# Minibinder edits against the phosphohistidine phosphatase SixA

The target is SixA from Aquisalimonas, a phosphohistidine phosphatase; the sequence used may cover just one domain of the protein. The binder is a 72-residue minibinder. All structures and changes in binding described here come from computation, not measurement.

Target sequence: MQRVLLMRHGIAEDAGPGQRDSERALTDPGRRRVEAVATDLAATVGPVDRMVSSDYLRAIQTADILARHLQPGQREISTGLVPHGDPASVYDWLGALPDAPVTVLVGHEPQMNLLLGVGLTGTPWGPARFGKASVAMLAFQGGISAGRGQLELFLRAGLGVRSRE

Starting binder: MVIKASRVGGDLVVEARQNPDAPDDYVVTVFRRDPDDPDDERVLFVAFLYDATPEEVEEMVEEAYRLARANR

Here is the predicted structure of the unmutated complex.
């Protein structure tokens, strides 16, 4: 049994003048929400074996918070975890890794939602509303592969937080 | 404990319960229950919803129901 956690980064600042999008940092409320999610994840899955994030600052910062709670055995940065990256390539890569009980991916929409859809049905679609700091956990009885995932957990912050501000 | 929203379709049940210690947080449980044997339940998955309005709770229940249909 292998589990893959698909997490969208937390709430980030808008880019300032001259600031690149990849340099947008988490807000303080964004950090607090990621802490709450990380606490619940630690209580649910315990320590994790691998954690891979995109190289955008907000994803790295999200992964930093997660790592304090989940104590990953290995931690990496991937350029394949990008908003419009091919979800099939991510599953090819995951399937080629040595087996590990729990792998965490920290990335962006729409890719996280597409990875959830491909895991569930084998074809790309966005089955959920993947708000910032949301997490889906897929379980795979054999190797990690498209269409073989079972959803076991979904954590989502209320979408109205931004709409109420 | 207290169900704040639910959706039922055949043997598929979705129930949202408020966290008594954090009233804007909810646990949504998705399970199958034999309508002829209500003690025979199988949990499919659980969703946690943080800082939710009542409208967002109902939206999550509908989303969880849709996700359950894909989770075969």
């Amino acid at each position: 049994m292998q589990r893959v956690l698909l997490m969208r980064h937390g709430i980030a600042e808008d880019a300032g003048p001259g600031q690149r999008d990849s340099e947008r940092a988490l807000t303080d409320p964004g950090r607090r929400r990621v802490e709450a999610v990380a606490t619940d994840l630690a209580a649910t899955v315990g320590p994790v074996d691998r954690m891979v994030s995109s190289d955008y600052l907000r994803a790295i910062q999200t992964a930093d918070i997660l790592a304090r709670h989940l104590q990953p055995g290995q931690r990496e940065i991937s350029t394949g975890l990008v908003p419009h990256g091919d979800p099939a390539s991510v599953y090819d890569w995951l399937g080629a890794l040595p087996d590990a009980p729990v792998t965490v991916l920290v990335g962006h929409e729409p890719q996280m939602n597409l990875l959830l859809g491909v895991g569930l049905t084998g074809t790309p679609w966005g089955p959920a509303r993947f708000g910032k700091a949301s997490v889906a956990m897929l379980a795979f009885q054999g190797g990690i592969s498209a269409g073989r995932g079972q959803l076991e957990l979904f954590l989502r912050a209320g979408l109205g937080v931004r709409s109420r501000e | 404990m207290v169900i704040k929203a639910s959706r039922v379709g055949g043997d598929l049940v979705v129930e949202a319960r408020q966290n008594p210690d954090a009233p804007d947080d909810y646990v949504v449980t998705v399970f199958r229950r034999d309508p002829d044997d209500p003690d025979d339940e199988r949990v499919l998955f659980v969703a946690f919803l943080y800082d939710a309005t009542p409208e967002e709770v109902e939206e999550m229940v509908e989303e969880a129901y849709r996700l359950a249909r894909a989770n075969r």

The site centres on the target strand running from Q150 to A157. On one side lies a target helix carrying R33, V37 and D40. On the other are the target's helical residues L116 and L120 and a loop carrying W125, P127, A128 and R129.

The binder's fourth strand pairs with the target strand, with binder residues 46, 48 and 50 making backbone hydrogen bonds to target E152, F154, R156 and G158. The binder's helix lies alongside, reaching from the target's L159 to its W125 and Q150.

Each variant is made from the best design so far, called the parent, and compared with it. Edits always refer to binder positions.

## F45V

In complex with the target, F45V is predicted to be an affinity-reducing change. In the parent, binder F45 rests against target L151 and E152 at one end of the paired strands. The variant has no reliable pose, so its contacts are unknown. Valine suits a strand but may be too short to cover the surface that the ring does. The parent stays.

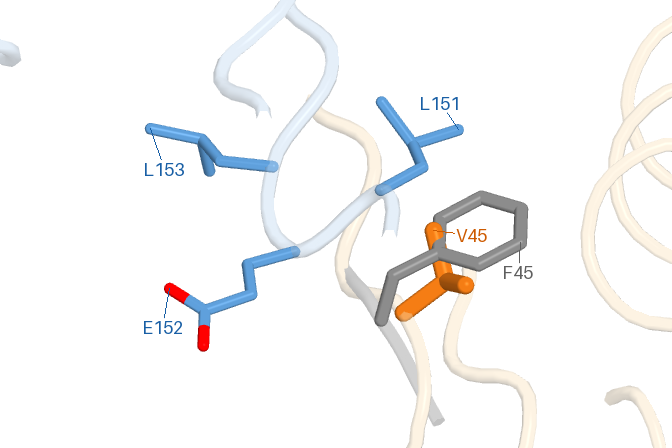
Binder F45V beside target L151, E152 and L153, with the old side chain in gray, the new one in orange and target residues in blue. These views use one predicted model apiece and draw its polar contacts as dashes; the description keeps to bonds found in a majority of the models.

## F45N, D51E and T53N

The complex with the F45N, D51E and T53N variant is predicted to hold less tightly than the parent's. Binder F45 again gives up its ring, D51 is lengthened where it forms a salt bridge with target R33, and T53 has no lasting target contact to lose. The variant cannot be placed with confidence. Losing the ring is a plausible cause, given F45V, but these edits are not separated. None is kept.

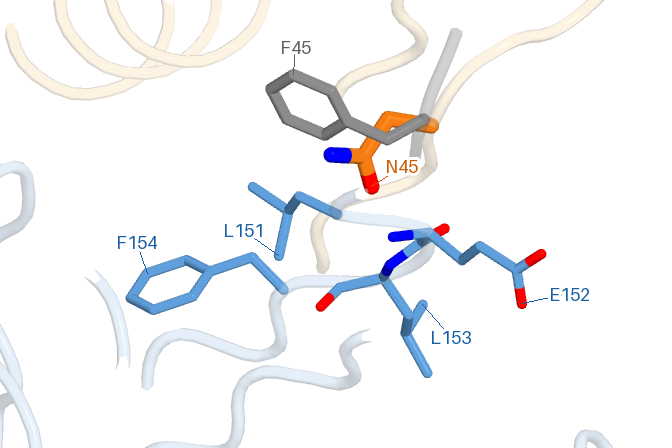
Binder F45N near target L151, E152, L153 and F154.

## F48K

With F48K in place, predicted binding is much stronger than for the parent. Binder F48 lies against target D40 and L155, putting a nonpolar ring beside a carboxylate. K48 forms a salt bridge with D40 and preserves the backbone hydrogen bonds to target F154 and R156.

Giving the acid a charged partner probably explains the gain. It comes despite some loosening nearby: binder Y50 loses its backbone bond to target G158, and binder E56 loses its contact with G158 and its bond to the L159 backbone. This variant becomes the parent.

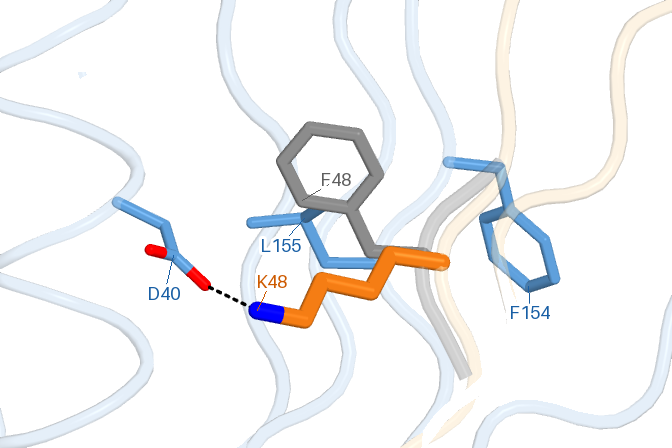
Binder F48K with target D40, F154 and L155.

## V46S, Y50F and M60A

Together, V46S, Y50F and M60A are predicted to reduce affinity sharply. In the parent, binder V46 pairs with the target strand, Y50 lies across target R33, V37, L155 and A157 while hydrogen bonding to D40, and M60 touches target F154 and R156.

No dependable pose emerges. Serine favors strands less than valine, phenylalanine lacks tyrosine's hydroxyl, and alanine has little of methionine's reach. Any of these could matter, and all three edits are dropped.

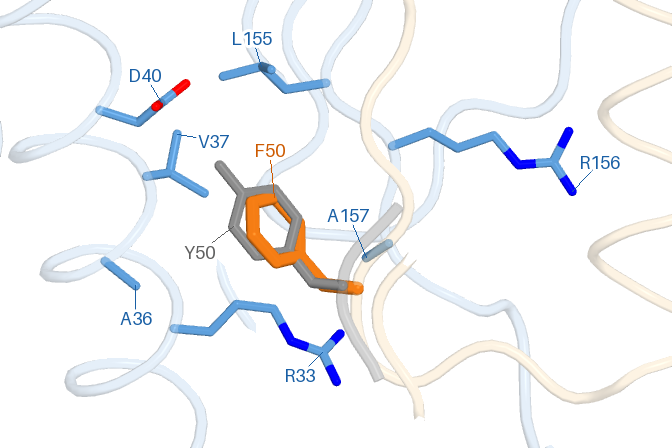
Binder Y50F among target R33, V37, D40, L155 and A157.

## M60F

The M60F variant is predicted to bind the target more tightly than the parent does. Binder F60 touches the same target residues as methionine, F154 and R156. A flat, rigid ring may fit better against an aromatic neighbour and the long arginine side chain.

Binder L67 also gains contact with target L116, while binder Y50 leaves target R33 and binder E63 loses its hydrogen bond to the target R129 backbone. M60F joins F48K in the parent.

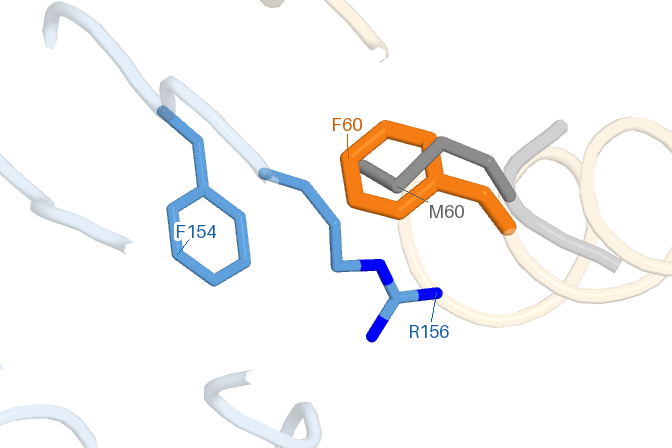
Binder M60F against target F154 and R156.

## E59L

With E59L, modelled binding is about the same as for the parent. Binder E59 only grazes target R129, and leucine finds no consistent partner. Binder E63 and L67 lose their contacts with target A128 and L116, respectively, at no evident cost. The acid seems to contribute little, and the edit is not adopted.

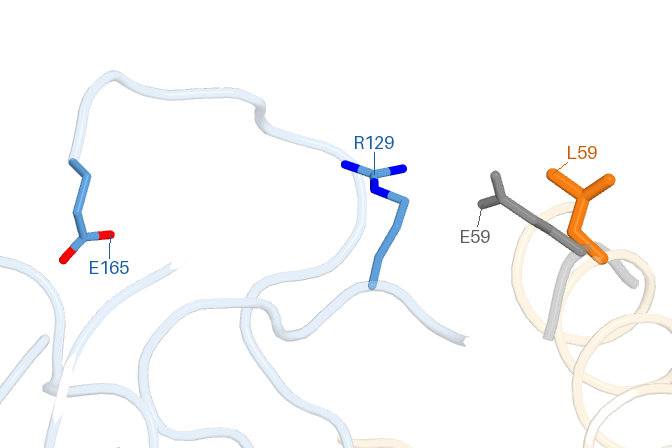
Binder E59L near target R129 and E165.

## E59K

E59K is predicted to be an affinity-neutral change. The faint contact between binder E59 and target R129 disappears, lysine makes no stable replacement, and binder Y50 returns to target R33. Since acidic, nonpolar and basic side chains fare alike, position 59 appears to be peripheral. The parent keeps E59.

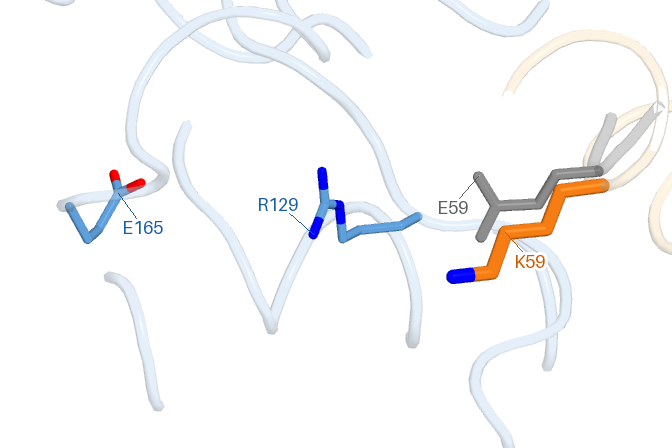
Binder E59K near target R129 and E165.

## D51H, E59K and F60Y

The D51H, E59K and F60Y variant is predicted to bind far less tightly than the parent. Binder D51 only brushes target R33 in this parent, whereas H51 lies against it and forms a hydrogen bond. Binder K59 now puts its positive charge close to target R129. Binder Y60 keeps target F154 but loses R156, and the contacts with target A128 and L116 also go.

E59K is neutral alone, so suspicion falls on the other edits or on the combination. The added hydroxyl may disturb the ring's fit at position 60, but no variant isolates it. The parent is unchanged.

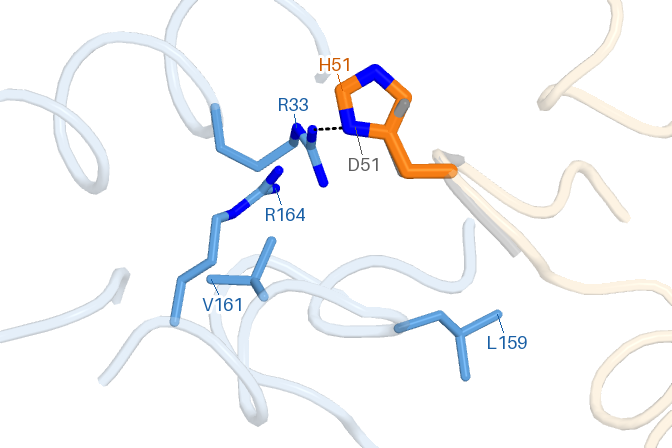
Binder D51H with target R33, L159, V161 and R164.

## F60Q

With F60Q in place, computed binding is much weaker than for the parent. Binder Q60 still touches target R156 and adds a hydrogen bond to it, but no longer reaches F154. Binder L67 also loses target L116.

New hydrogen bonds from binder E63 to the target R129 backbone and from binder R72 to target Q150 do not compensate. Methionine and phenylalanine both cover F154 and R156, which suggests that nonpolar packing across the two matters more here than a polar bond. F60 stays.

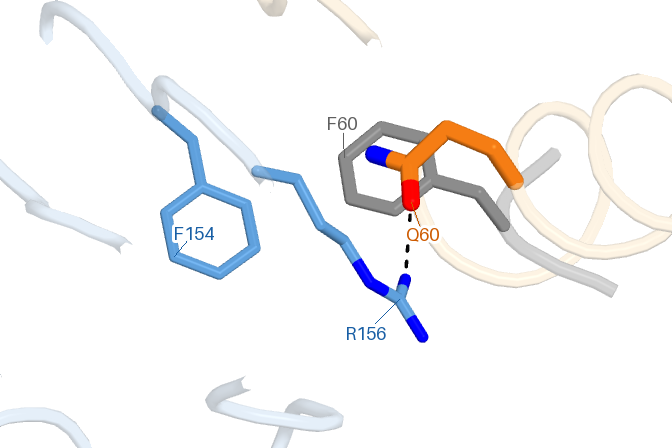
Binder F60Q beside target F154 and R156.

## K48L, F60N and R72N

The combination of K48L, F60N and R72N brings a large predicted drop in affinity. Binder L48 maintains the strand pairing and touches target L155, but has no charge for D40. Binder N60 behaves like glutamine, bonding to target R156 while leaving F154.

At the binder's C-terminus, R72 has only slight contact with target Q150, whereas N72 hydrogen bonds to Q150 and to the backbone of target L120, G147 and G149. These additions probably cannot offset losses at positions 48 and 60, both of which matter in single edits. The variant is set aside.

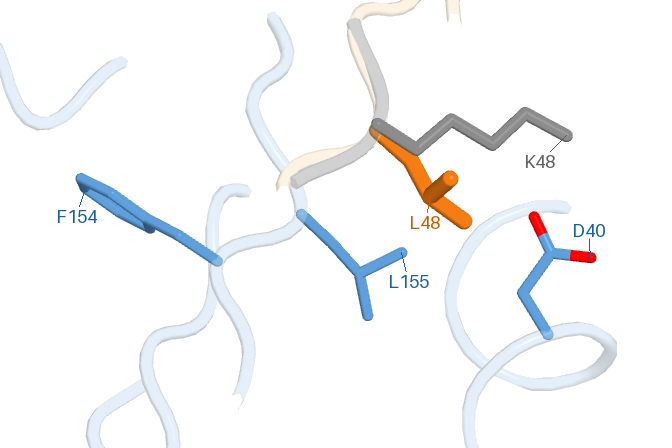
Binder K48L with target D40, F154 and L155.

## A47I, A52L and L67M

The A47I, A52L and L67M variant is expected to form a far weaker complex than the parent. Binder A47 sits against target F154, A52 makes no regular target contact, and L67 nestles among target L116, P127, A128, L151 and F154.

The variant's pose is too uncertain to read. Isoleucine could crowd F154, or flexible methionine could fit the nonpolar pocket less well, but neither idea is tested separately. None of the edits carries forward.

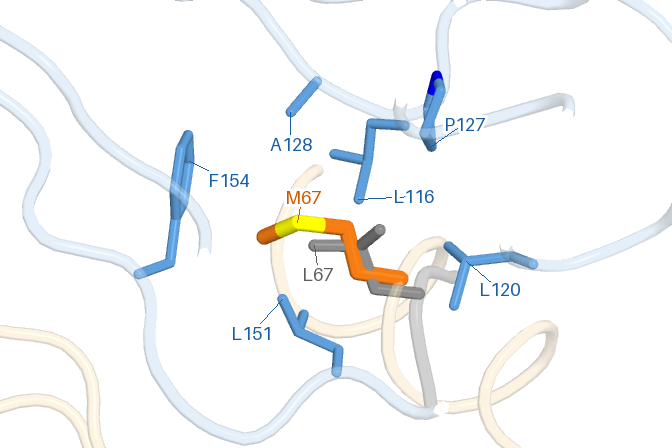
Binder L67M among target L116, L120, P127, A128, L151 and F154.

## N71Q

With N71Q, predicted binding roughly matches the parent's. Like asparagine, binder Q71 touches target Q150 and L151 and hydrogen bonds to the L151 backbone. Its extra length also reaches target L120, without apparent benefit. Either amide seems able to do the job, and N71 is retained.

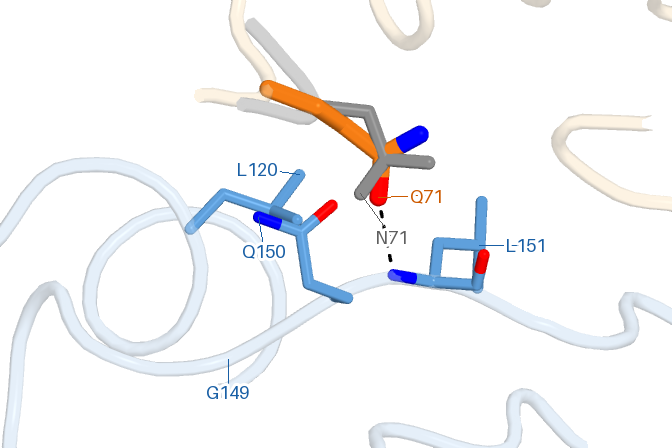
Binder N71Q with target L120, G149, Q150 and L151.

## L44Y, D51Y and E59N

L44Y, D51Y and E59N together are predicted to be strongly affinity-reducing. Binder position 44 stays at the fringe, with tyrosine just skimming target L151. Binder Y51 lies against target R33 and R164, where aspartate has only a faint R33 contact, and N59 drifts clear of target R129. Binder L49 loses target R156, while E63 regains its bond to the R129 backbone.

These contacts do not explain so large a drop. As with D51H, a ring replaces the acid near R33, but other edits accompany it both times. The parent stays.

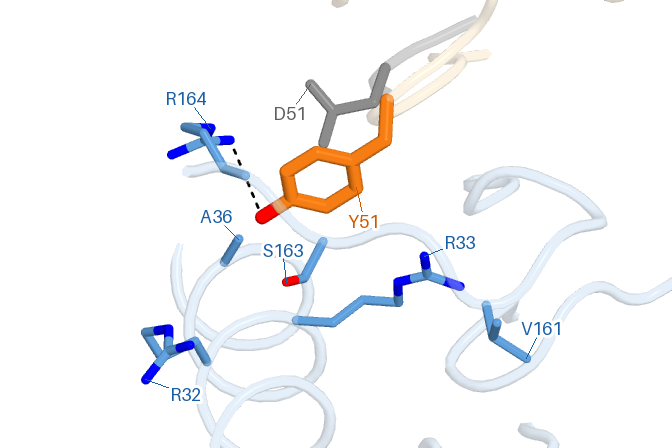
Binder D51Y near target R32, R33, A36 and R164.

## L44Q, V46I and P54L

The complex with the L44Q, V46I and P54L variant is predicted to be tighter than the parent's. Binder I46 keeps valine's backbone bonds to target E152 and F154 and adds side-chain contact with L153. Q44, like leucine, only grazes target L151 and E152, and position 54 has no persistent target contact before or after.

Elsewhere, binder L49 gains target A157, and binder E56 recovers target G158 and the L159 backbone. Binder Y50, E63 and L67 lose target L155, A128 and L116, respectively. Isoleucine's extra reach is the most direct explanation, though the other edits may act through the binder's own structure. All three enter the parent.

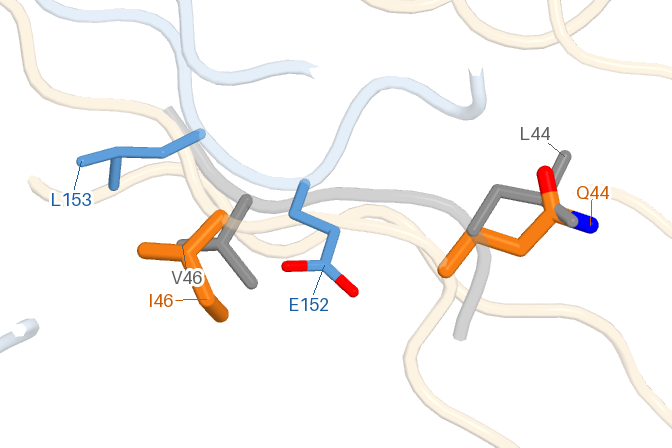
Binder V46I and L44Q beside target E152 and L153.

## A64Q

With A64Q in place, binding is predicted to be far weaker than for the parent. Neither alanine nor glutamine at binder position 64 makes sustained contact with the target, so the effect appears indirect. Binder L49 loses target A157, and binder Y50 shifts onto target L155, losing its R156 contact and its backbone bond to G158. The larger side chain may disturb how the binder's helix sits against its own sheet. A64 is kept.

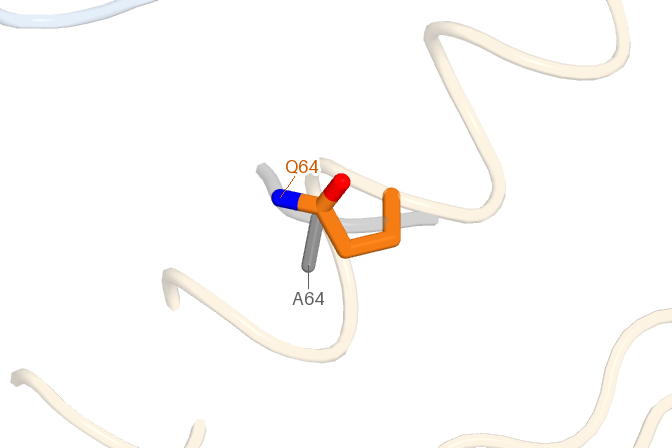
Binder A64Q, with the old binder laid onto the new pose and no target residue close enough to be drawn.

## A70L

A70L leaves the predicted affinity essentially unchanged. Binder A70 touches target W125, and leucine extends that contact to L120. Binder L67 also gains target A128, and binder R72 bonds to the target R148 backbone. There is evidently room for leucine, but the contacts do not show why filling it brings no gain. The edit is not carried forward.

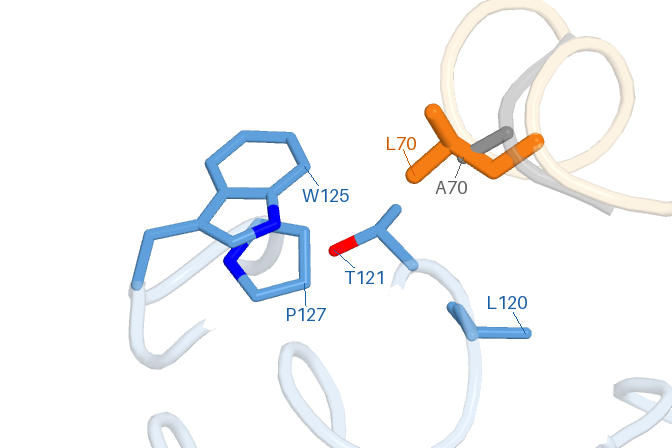
Binder A70L with target L120, T121, W125 and P127.

## A47G, A70V and N71L

The A47G, A70V and N71L variant is predicted to bind much less tightly than the parent. Binder G47 and V70 keep only slight contact with target F154 and W125, respectively. Binder L71 reaches target L120 but gives up Q150 and L151, including the hydrogen bond that both amides make.

Binder E63 trades its bond to the target R129 backbone for a salt bridge with that residue, while binder L49 and Y50 lose target A157 and R156, respectively. Each edit weakens an existing contact, and glycine may also destabilize the strand, so the loss cannot be assigned to one. The parent stays.

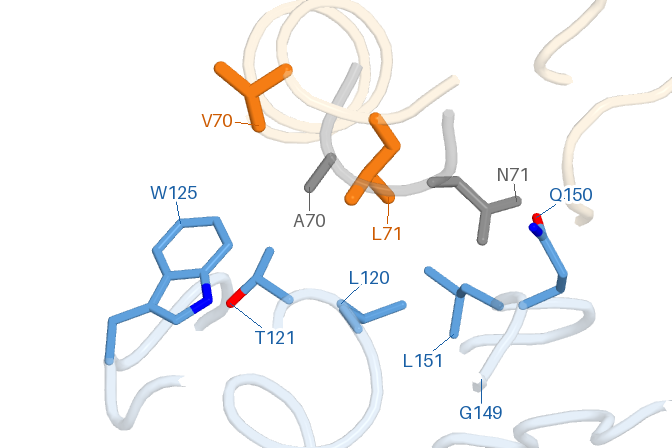
Binder N71L and A70V near target L120, W125, Q150 and L151.

## The resulting design

The best design carries L44Q, V46I, F48K, P54L and M60F. It is predicted to bind far more strongly than the starting binder, and its interface is modelled with confidence.

Final binder: MVIKASRVGGDLVVEARQNPDAPDDYVVTVFRRDPDDPDDERVQFIAKLYDATLEEVEEFVEEAYRLARANR

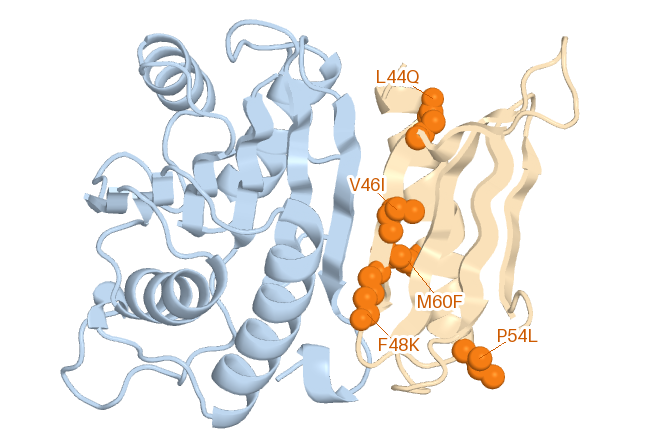
The final complex, with the target in pale blue, the binder in pale orange and side chains that differ from the start as orange spheres.

## What this target wants from a binder

The predictions favor a binder strand that pairs with the target from E152 to G158 through positions 46, 48 and 50. Along it, the clearest preferences are lysine at 48, facing target D40, and phenylalanine at 45, against target L151 and E152. Isoleucine at 46, alanine at 47, tyrosine at 50 and aspartate at 51 fit the best model, though their support comes only from combined edits.

On the binder's helix, the predictions favor phenylalanine at 60, covering target F154 and R156, and a small residue at 64. The best model also has acids at 56 and 63 engaging the target's L159–G160 backbone and R156, leucine at 67 in the nonpolar patch, and an amide at 71 bonding to the target L151 backbone. Position 59 tolerates varied chemistry, and 70 accepts alanine or leucine.

The changes to avoid, by these predictions, are removing the ring at 45, leaving target D40 without its positive partner, making 60 polar and enlarging 64 to glutamine. Extra contacts at the edge of the site are not predicted to make up for weakening its centre.